The binder in this study covers a mixed surface on a bacterial plasmid stabilization protein: a face of beta strands bearing both hydrophobic and acidic side chains, bordered by loops and one end of a helix. It is an 88-residue minibinder that meets this surface with its first and third helices. All structures and outcomes here are computational predictions, and none comes from an assay.

Target sequence: MAYNVFFVPEAQAELDEAYLYYEQQQKGLGKIFVEAIRKTQNRICRFPSAWQPLSINTRRALVSRFPFGVIYFVDEDEIIIIAIAHLHRKPFYWIGRGDERAEP

Starting binder: MERDELSERLTRLLWRLYKKLFRESPRGSLSFKYGSPASEEEKRRKLESFRRRAERAKEEIPDLPEADQPVAMILYRSIIRDIAEAAQ

Predicted complex (target, then binder):
């Protein structure tokens, strides 16, 4: 079964922010992080039901070597990535506070 | 209605609404996001229809289990963000 993978805008922003953070820590580290995300996406596509449920319709796949999870749900042949979340922070921490992350 | 069933239905409704807004082919009504001047009023009307549908769905989000509310809210915000960008 081939899946189409889609990032919602907020998930894309989280990925971009993490990329920039790691690239600032060490040149090339952001690229390694993005590749780890891509590998996680591939694993989700191969085994979409193998990861721990986060809620009734979402699951969280762990990203190797980085303290992040990919939060997603499945609709037919589509996998929708709704967050790239740091494991030591509550997922969606910014929604409940009313404070938004700054978006340039 | 069972809250888990509501959560699944509302999440998929919002995702499918977002998909129609952003990913419909150029020949569909959602292609108006980047449409010609001759369709500006039709574009405005369609965007407002999507906004109303998203706002109605948002009203049900507090009825979801607490763990499911953030997912629905993310999808809602994605719709509103894309509507705002298309209206520029």
């Amino acid at each position: 079964m081939a899946y189409n993978v889609f990032f919602v805008p907020e998930a894309q922003a989280e990925l971009d922010e993490a990329y920039l953070y790691y690239e600032q820590q060490q040149k090339g580290l952001g690229k390694i992080f993005v590749e780890a995300i891509r590998k996680t996406q591939n694993r989700i596509c191969r085994f979409p039901s193998a990861w721990q449920p986060l809620s009734i319709n979402t699951r969280r796949a762990l990203v190797s070597r980085f303290p992040f999870g990919v939060i997603y749900f499945v609709d037919e042949d589509e996998i929708i990535i709704i967050a790239i979340a740091h494991l030591h922070r509550k997922p969606f921490y910014w929604i409940g506070r009313g404070d938004e992350r700054a978006e340039p | 209605m069972e809250r888990d069933e509501l959560s699944e239905r509302l999440t998929r409704l919002l995702w499918r609404l977002y998909k129609k807004l952003f990913r419909e082919s150029p020949r569909g009504s959602l292609s108006f996001k980047y449409g010609s001047p001759a369709s500006e009023e039709e574009k405005r009307r369609k965007l407002e229809s999507f906004r109303r549908r998203a706002e109605r769905a948002k009203e049900e989000i507090p009825d979801l289990p607490e763990a499911d509310q953030p997912v629905a809210m993310i999808l809602y915000r994605s719709i509103i963000r894309d509507i705002a960008e298309a209206a520029q």

Every edit is made in the binder. Each mutant is built from the current lead, the best design so far, and compared with it. The starting binder is the first lead.

## Mutant 1: Ser7 and Val71

Problem: Should the combination of Ser7 to Glu and Val71 to Ala be avoided?

Solution: Yes, predicted binding drops. In the lead, Ser7 on helix 1 makes a backbone hydrogen bond with the target's Asn57, while Val71 on helix 3 rests against the target's Thr58, Ile82 and Phe92. The mutant cannot be placed reliably. Glutamate adds bulk and charge, and alanine removes hydrophobic surface, so either could be responsible.

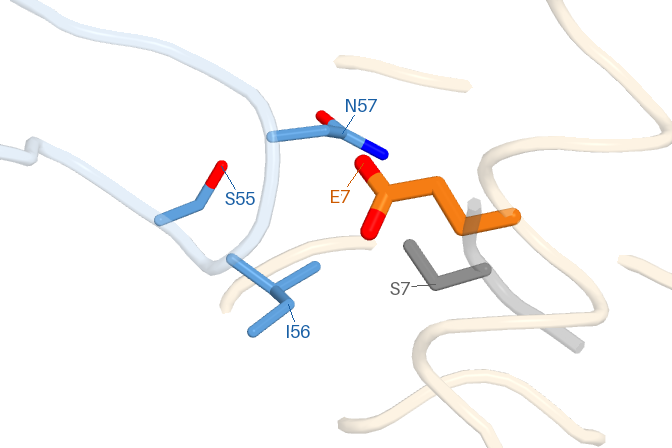
Ser7 to Glu, laid onto the lead's pose near the target's Ser55, Ile56 and Asn57, with the old side chain gray, the new one orange and target residues blue. Each close-up shows one of several predicted models, with close polar atoms joined by dashes; the text goes by what most predictions agree on, which may be fewer bonds.

## Mutant 2: Lys58

Problem: Would you expect Lys58 to Arg to help this binder engage the target?

Solution: No, predicted engagement is about the same. Lys58 sits on helix 2 without lasting target contact, and arginine keeps its charge. The mutant's pose is uncertain, however, and the lead stays.

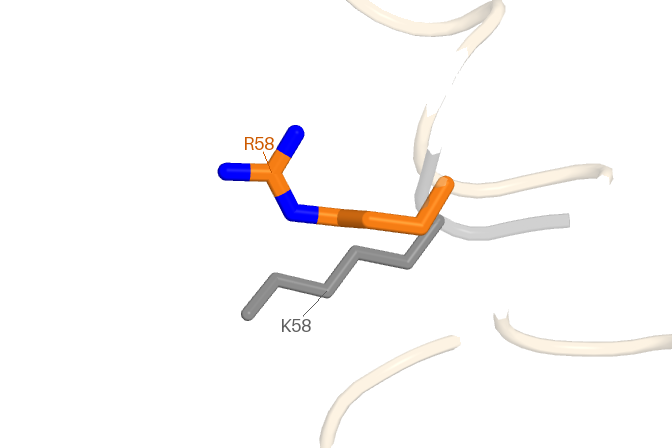
Lys58 to Arg, with no target residue near enough to draw.

## Mutant 3: Arg12 and Ile74

Problem: Are Arg12 to Ala and Ile74 to Leu likely to make the binder stickier toward the target?

Solution: No, the pair is predicted to be less sticky. Arg12 on helix 1 forms a salt bridge with the target's Asp75, and Ile74 on helix 3 touches the target's Glu10, Phe92 and Ile95. No dependable pose emerges for the mutant. Alanine cannot form that bridge and leucine branches differently, but their effects cannot be separated.

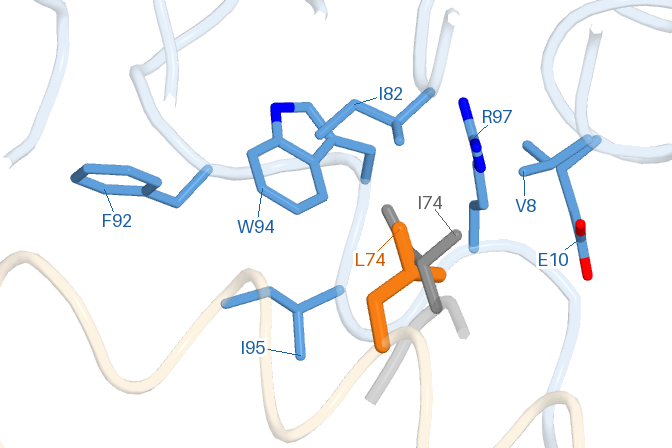
Ile74 to Leu among target residues including Glu10, Ile82, Phe92 and Ile95.

## Mutant 4: Trp15 and Arg23

Problem: Should Trp15 to Met together with Arg23 to Phe be avoided?

Solution: Yes, computed binding weakens. Trp15 on helix 1 lies across the target's Phe6, Phe73, Asp75 and Ile80 and hydrogen-bonds to its Glu78. Arg23, farther along the helix, also touches that Phe6. The mutant's position is unresolved. Methionine lacks tryptophan's broad ring and hydrogen-bond donor, a plausible cost, although the edit at 23 may contribute.

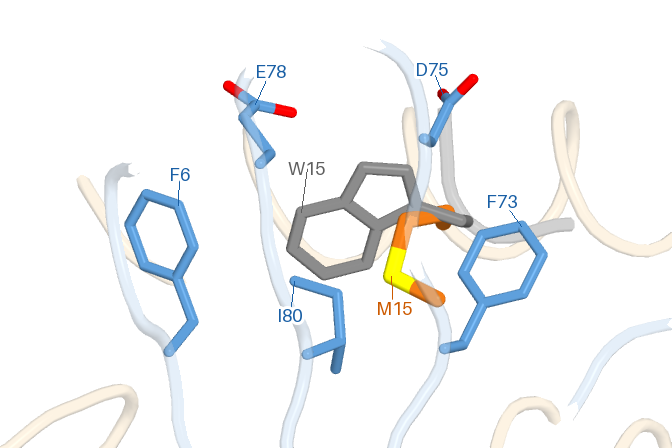
Trp15 to Met beside the target's Phe6, Phe73, Asp75, Glu78 and Ile80.

## Mutant 5: Ile80

Problem: Would you expect Ile80 to Trp to help the binder engage?

Solution: No, it is predicted to hinder engagement. The binder's Ile80, on helix 3, has no persistent target contact, and the mutant gives no trustworthy pose. The contacts do not explain the loss, though a large ring might disturb the binder's own packing.

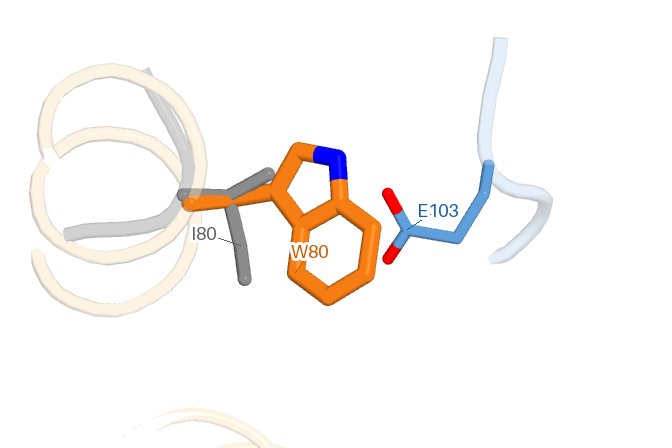
Ile80 to Trp, with the target's Glu103 nearby.

## Mutant 6: Ile83

Problem: Is Ile83 to Met likely to make the binder stickier?

Solution: No, predicted stickiness is essentially unchanged. Ile83 on helix 3 does not regularly touch the target, and methionine is another hydrophobic residue of similar size. The mutant's placement remains doubtful, and the edit is not kept.

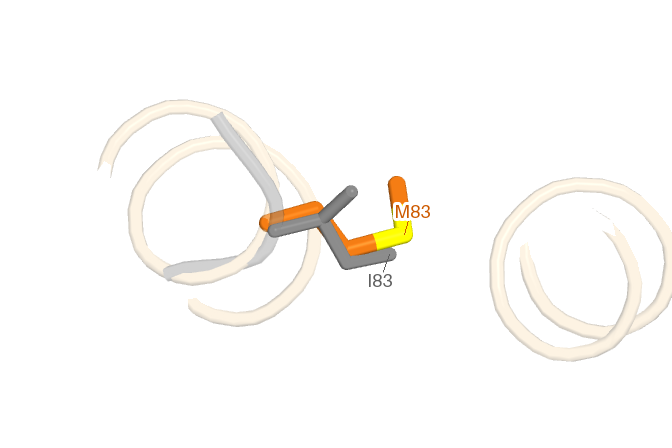
Ile83 to Met, with no target residue within drawing range.

## Mutant 7: Lys19 and Arg81

Problem: Should pairing Lys19 to Arg with Arg81 to Leu be avoided?

Solution: No, it boosts predicted binding. On helix 1, Lys19 forms a salt bridge with the target's Glu78, whereas arginine reaches its Glu76 as well. On helix 3, Arg81 touches the target's Pro9, but leucine holds no steady contact in this model. The binder's Trp15 also gains a hydrogen bond to the target's Asp75, and its Pro70 meets the target's Trp94.

Arginine's broad charged tip may suit this acidic cluster, but neither edit is tested alone. Both pass into the new lead.

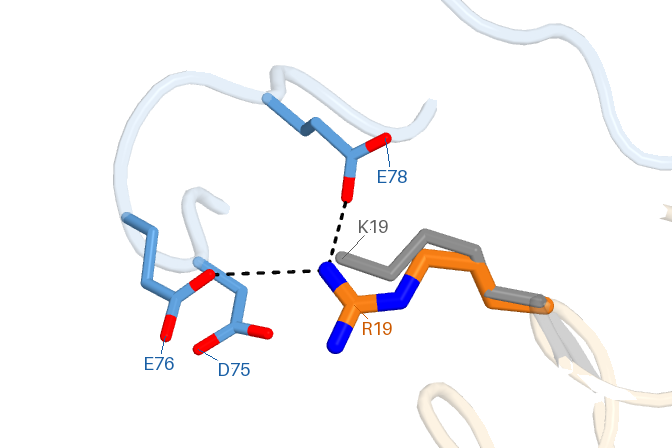
Lys19 to Arg facing the target's Asp75, Glu76 and Glu78.

## Mutant 8: Arg19

Problem: Would you expect Arg19 to Glu to improve engagement?

Solution: No, it should hinder engagement severely, according to the prediction. Arg19 pairs with the target's Glu76 and Glu78, and the glutamate mutant has no credible pose. Reversing the charge probably turns attraction into repulsion.

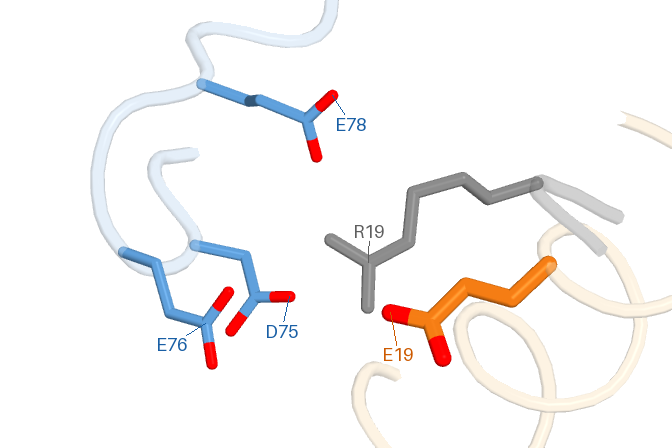
Arg19 to Glu, laid onto the lead's pose by the target's Asp75, Glu76 and Glu78.

## Mutant 9: Asp82

Problem: Is Asp82 to Ala likely to make the binder stickier?

Solution: Yes, it is predicted to be stickier. Asp82 on helix 3 only grazes the target's Pro9. Alanine makes no lasting contact, and the binder's Thr11 loses some packing against the target's Asn57. The contacts therefore do not explain the gain. Alanine may stabilize the helix or remove an awkward charge near a nonpolar ring. This mutant becomes the lead.

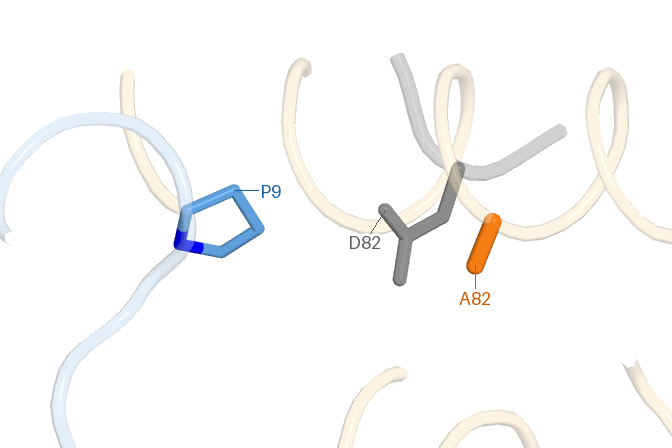
Asp82 to Ala near the target's Pro9.

## Mutant 10: Arg16 to Ile

Problem: Should Arg16 to Ile be avoided?

Solution: Yes, predicted binding drops sharply. From helix 1, Arg16 forms salt bridges with the target's Asp75 and Glu76. With isoleucine, the binder cannot be positioned with confidence. A branched hydrocarbon offers these carboxylates neither charge nor hydrogen bonds, which probably accounts for the loss.

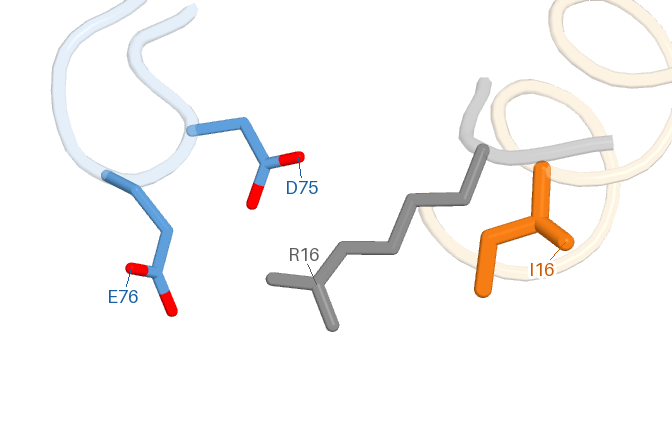
Arg16 to Ile opposite the target's Asp75 and Glu76.

## Mutant 11: Arg16 to Asn

Problem: Would you expect Arg16 to Asn to help the binder engage?

Solution: No, modelled engagement is weaker, though the loss is smaller than with isoleucine. Where arginine bridges to the target's Asp75 and Glu76, asparagine just brushes Asp75. Polarity alone seems insufficient in a short, uncharged side chain.

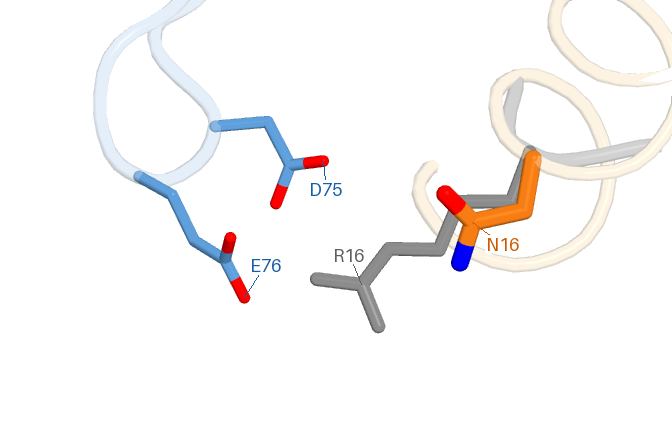
Arg16 to Asn beside the target's Asp75 and Glu76.

## Mutant 12: Arg16 to Tyr

Problem: Is Arg16 to Tyr likely to make the binder stickier?

Solution: No, it is predicted to be much less sticky. Tyrosine has length and a hydroxyl, but cannot reproduce the salt bridges to the target's Asp75 and Glu76, and no reliable pose appears. Every replacement tried here removes the positive charge, suggesting that charge is what matters.

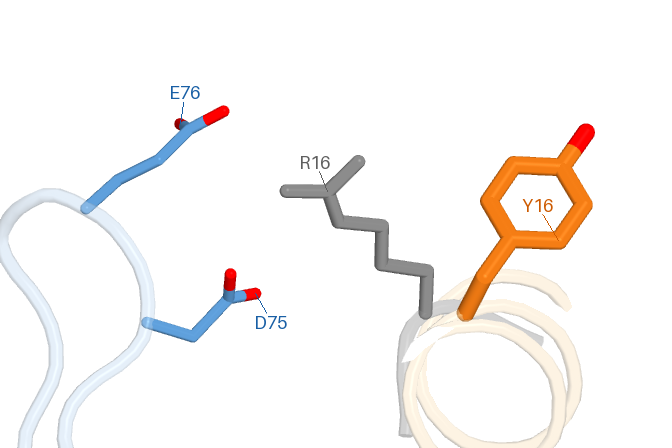
Arg16 to Tyr near the target's Asp75 and Glu76.

## Mutant 13: Val71 and Leu75

Problem: Should Val71 to Phe plus Leu75 to Phe be avoided?

Solution: Yes, computed binding falls steeply. These residues lie a turn apart on helix 3, with Val71 against the target's Thr58 and Ile82, and Leu75 against its Phe73. The mutant's pose is uncertain. The rings may overfill this patch, though neither can be singled out.

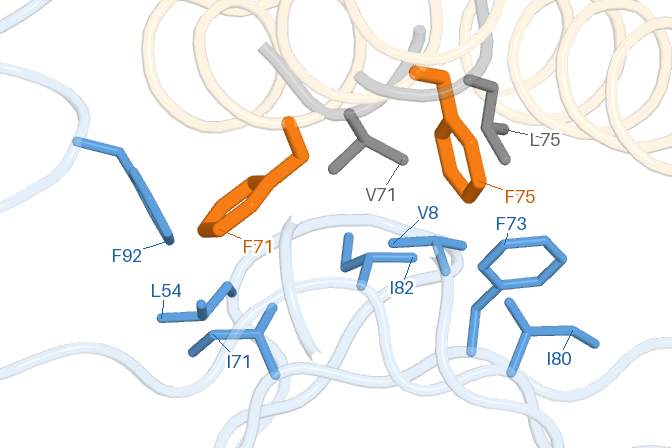
Val71 to Phe and Leu75 to Phe among target residues including Leu54, Phe73, Ile82 and Phe92.

## Mutant 14: Ser7

Problem: Would you expect Ser7 to Asn to aid engagement?

Solution: No, the prediction is far weaker engagement. In the current lead, Ser7 hydrogen-bonds to the target's Asn57, including through the backbone. The asparagine mutant finds no convincing placement. Like the earlier glutamate, it is larger than serine, so space beside this target loop may be tight.

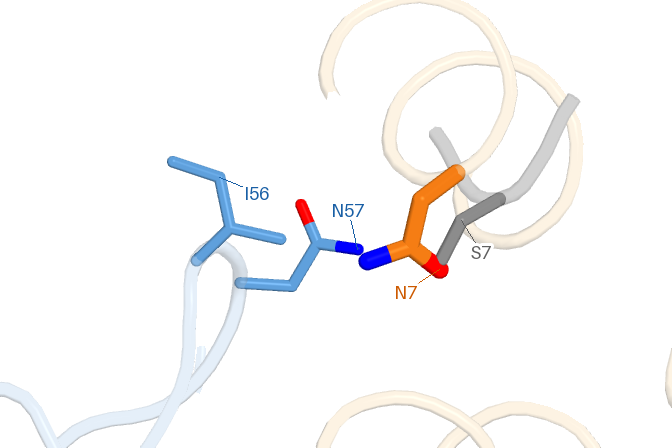
Ser7 to Asn next to the target's Ile56 and Asn57.

## Mutant 15: Ser78 to Gly

Problem: Is Ser78 to Gly likely to make the binder stickier?

Solution: No, predicted stickiness falls a long way. Ser78 on helix 3 rests on the target's Pro9, a contact glycine does not maintain. The binder's Thr11 also loses its hydrogen bond to the target's Asn57. New contacts from the binder's Pro70, Met73 and Ile74 to the target's Phe92, Ile95 and Trp94, respectively, do not compensate. Glycine may leave a gap and loosen the helix.

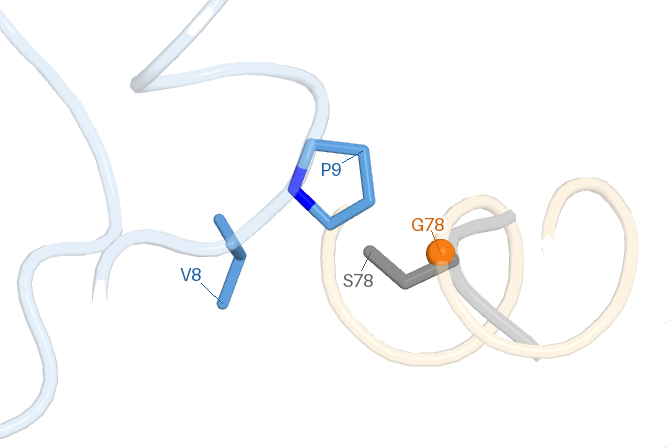
Ser78 to Gly by the target's Val8 and Pro9.

## Mutant 16: Ser78 to Phe

Problem: Should Ser78 to Phe be avoided?

Solution: Yes, modelled binding drops heavily. A large ring replaces the serine lying against the target's Pro9, and the binder's position becomes unclear. Together with the glycine result, this suggests a site with room for a small side chain and a need to have it filled.

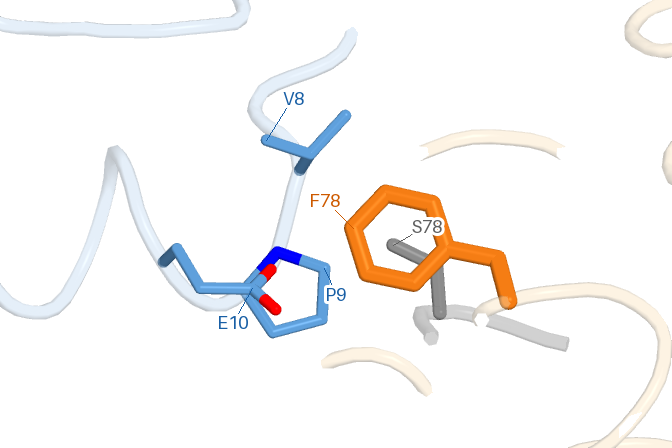
Ser78 to Phe near the target's Val8, Pro9 and Glu10.

## Mutant 17: Val71

Problem: Would you expect Val71 to Leu to help the binder engage?

Solution: No, it is predicted to hinder engagement greatly. Leucine keeps valine's contacts with the target's Thr58 and Ile82 and also reaches its Asn57 and Phe73. Touching more residues need not mean fitting better, and the contacts alone do not explain this result. The paired mutants carrying alanine or phenylalanine here are also predicted to lose, consistent with a pocket sized for valine.

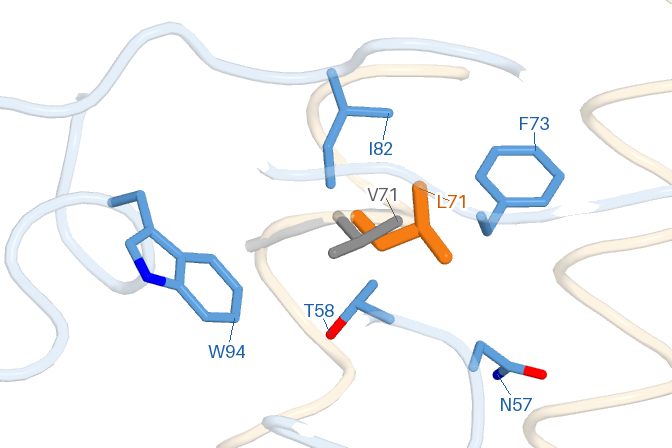
Val71 to Leu among the target's Asn57, Thr58, Phe73, Ile82 and Trp94.

## Mutant 18: Arg77

Problem: Is Arg77 to Met likely to make the binder stickier?

Solution: No, it is expected to be far less sticky. Arg77 on helix 3 forms a salt bridge with the target's Glu10, and the mutant lacks a well-defined pose. Methionine is long and flexible but neutral, so the missing charge is the likely cause.

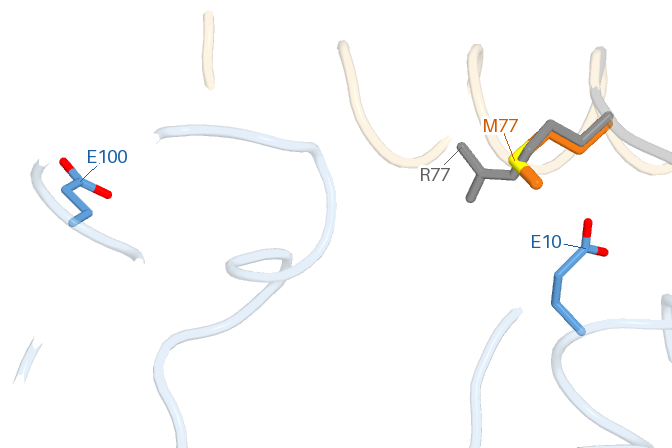
Arg77 to Met with the target's Glu10 and Glu100.

## Mutant 19: Thr11

Problem: Should Thr11 to Val be avoided?

Solution: No, it boosts predicted binding substantially. Thr11 on helix 1 hydrogen-bonds to the target's Asn57 and touches its Phe73. Valine, nearly the same shape with a methyl in place of the hydroxyl, packs against both.

The binder's Arg12 and Asp68 now hydrogen-bond to that Asn57, and its Glu8 meets the target's Ile56. Meanwhile, the binder's Tyr18 and Phe22 leave the target's Phe6, and its Ile74 leaves the target's Glu10. A nonpolar group plausibly suits the neighboring aromatic ring better, while other residues satisfy the asparagine. This mutant takes the lead.

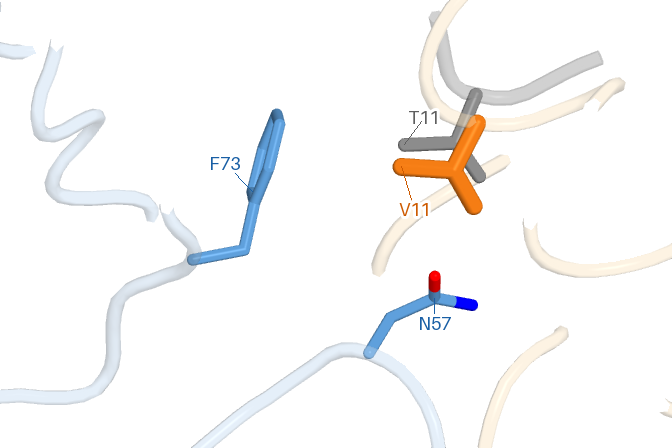
Thr11 to Val beside the target's Asn57 and Phe73.

## The resulting design

The best design overall is mutant 19, which carries Thr11 to Val, Lys19 to Arg, Arg81 to Leu and Asp82 to Ala. It is predicted to bind far better than the start, with a confidently modelled interface.

Final binder: MERDELSERLVRLLWRLYRKLFRESPRGSLSFKYGSPASEEEKRRKLESFRRRAERAKEEIPDLPEADQPVAMILYRSIILAIAEAAQ

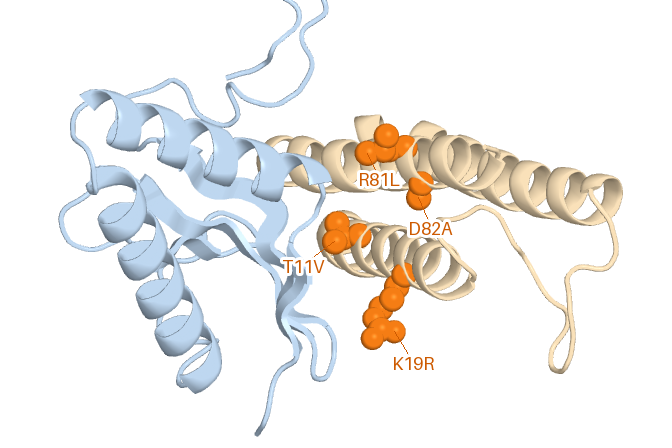
The whole final complex, with the target pale blue, the binder pale orange and side chains that differ from the start as orange spheres.

## What this target wants

The predictions favor closely fitted hydrophobic side chains over the target's strands. The binder's Val11, Val71 and Leu75 gather around the target's Phe73, its Val71 and Ile74 meet the target's Ile82, and its Trp15 spans the target's Phe6, Phe73 and Ile80. Support for Trp15, Ile74 and Leu75 comes from their contacts and from paired edits, so their individual importance is less certain.

At the acidic edges, the predictions favor long, positive side chains: binder Arg16 for the target's Asp75 and Glu76, binder Arg19 for its Glu78, and binder Arg77 for its Glu10. They favor small serines at binder position 7, beside the target's Asn57, and at 78, against its Pro9, with alanine preferred over aspartate at 82.

The same predictions argue against neutralizing binder positions 16 or 77, putting an acid at 19, enlarging 7, 71 or 78, stripping 78 down to glycine, or placing tryptophan at 80.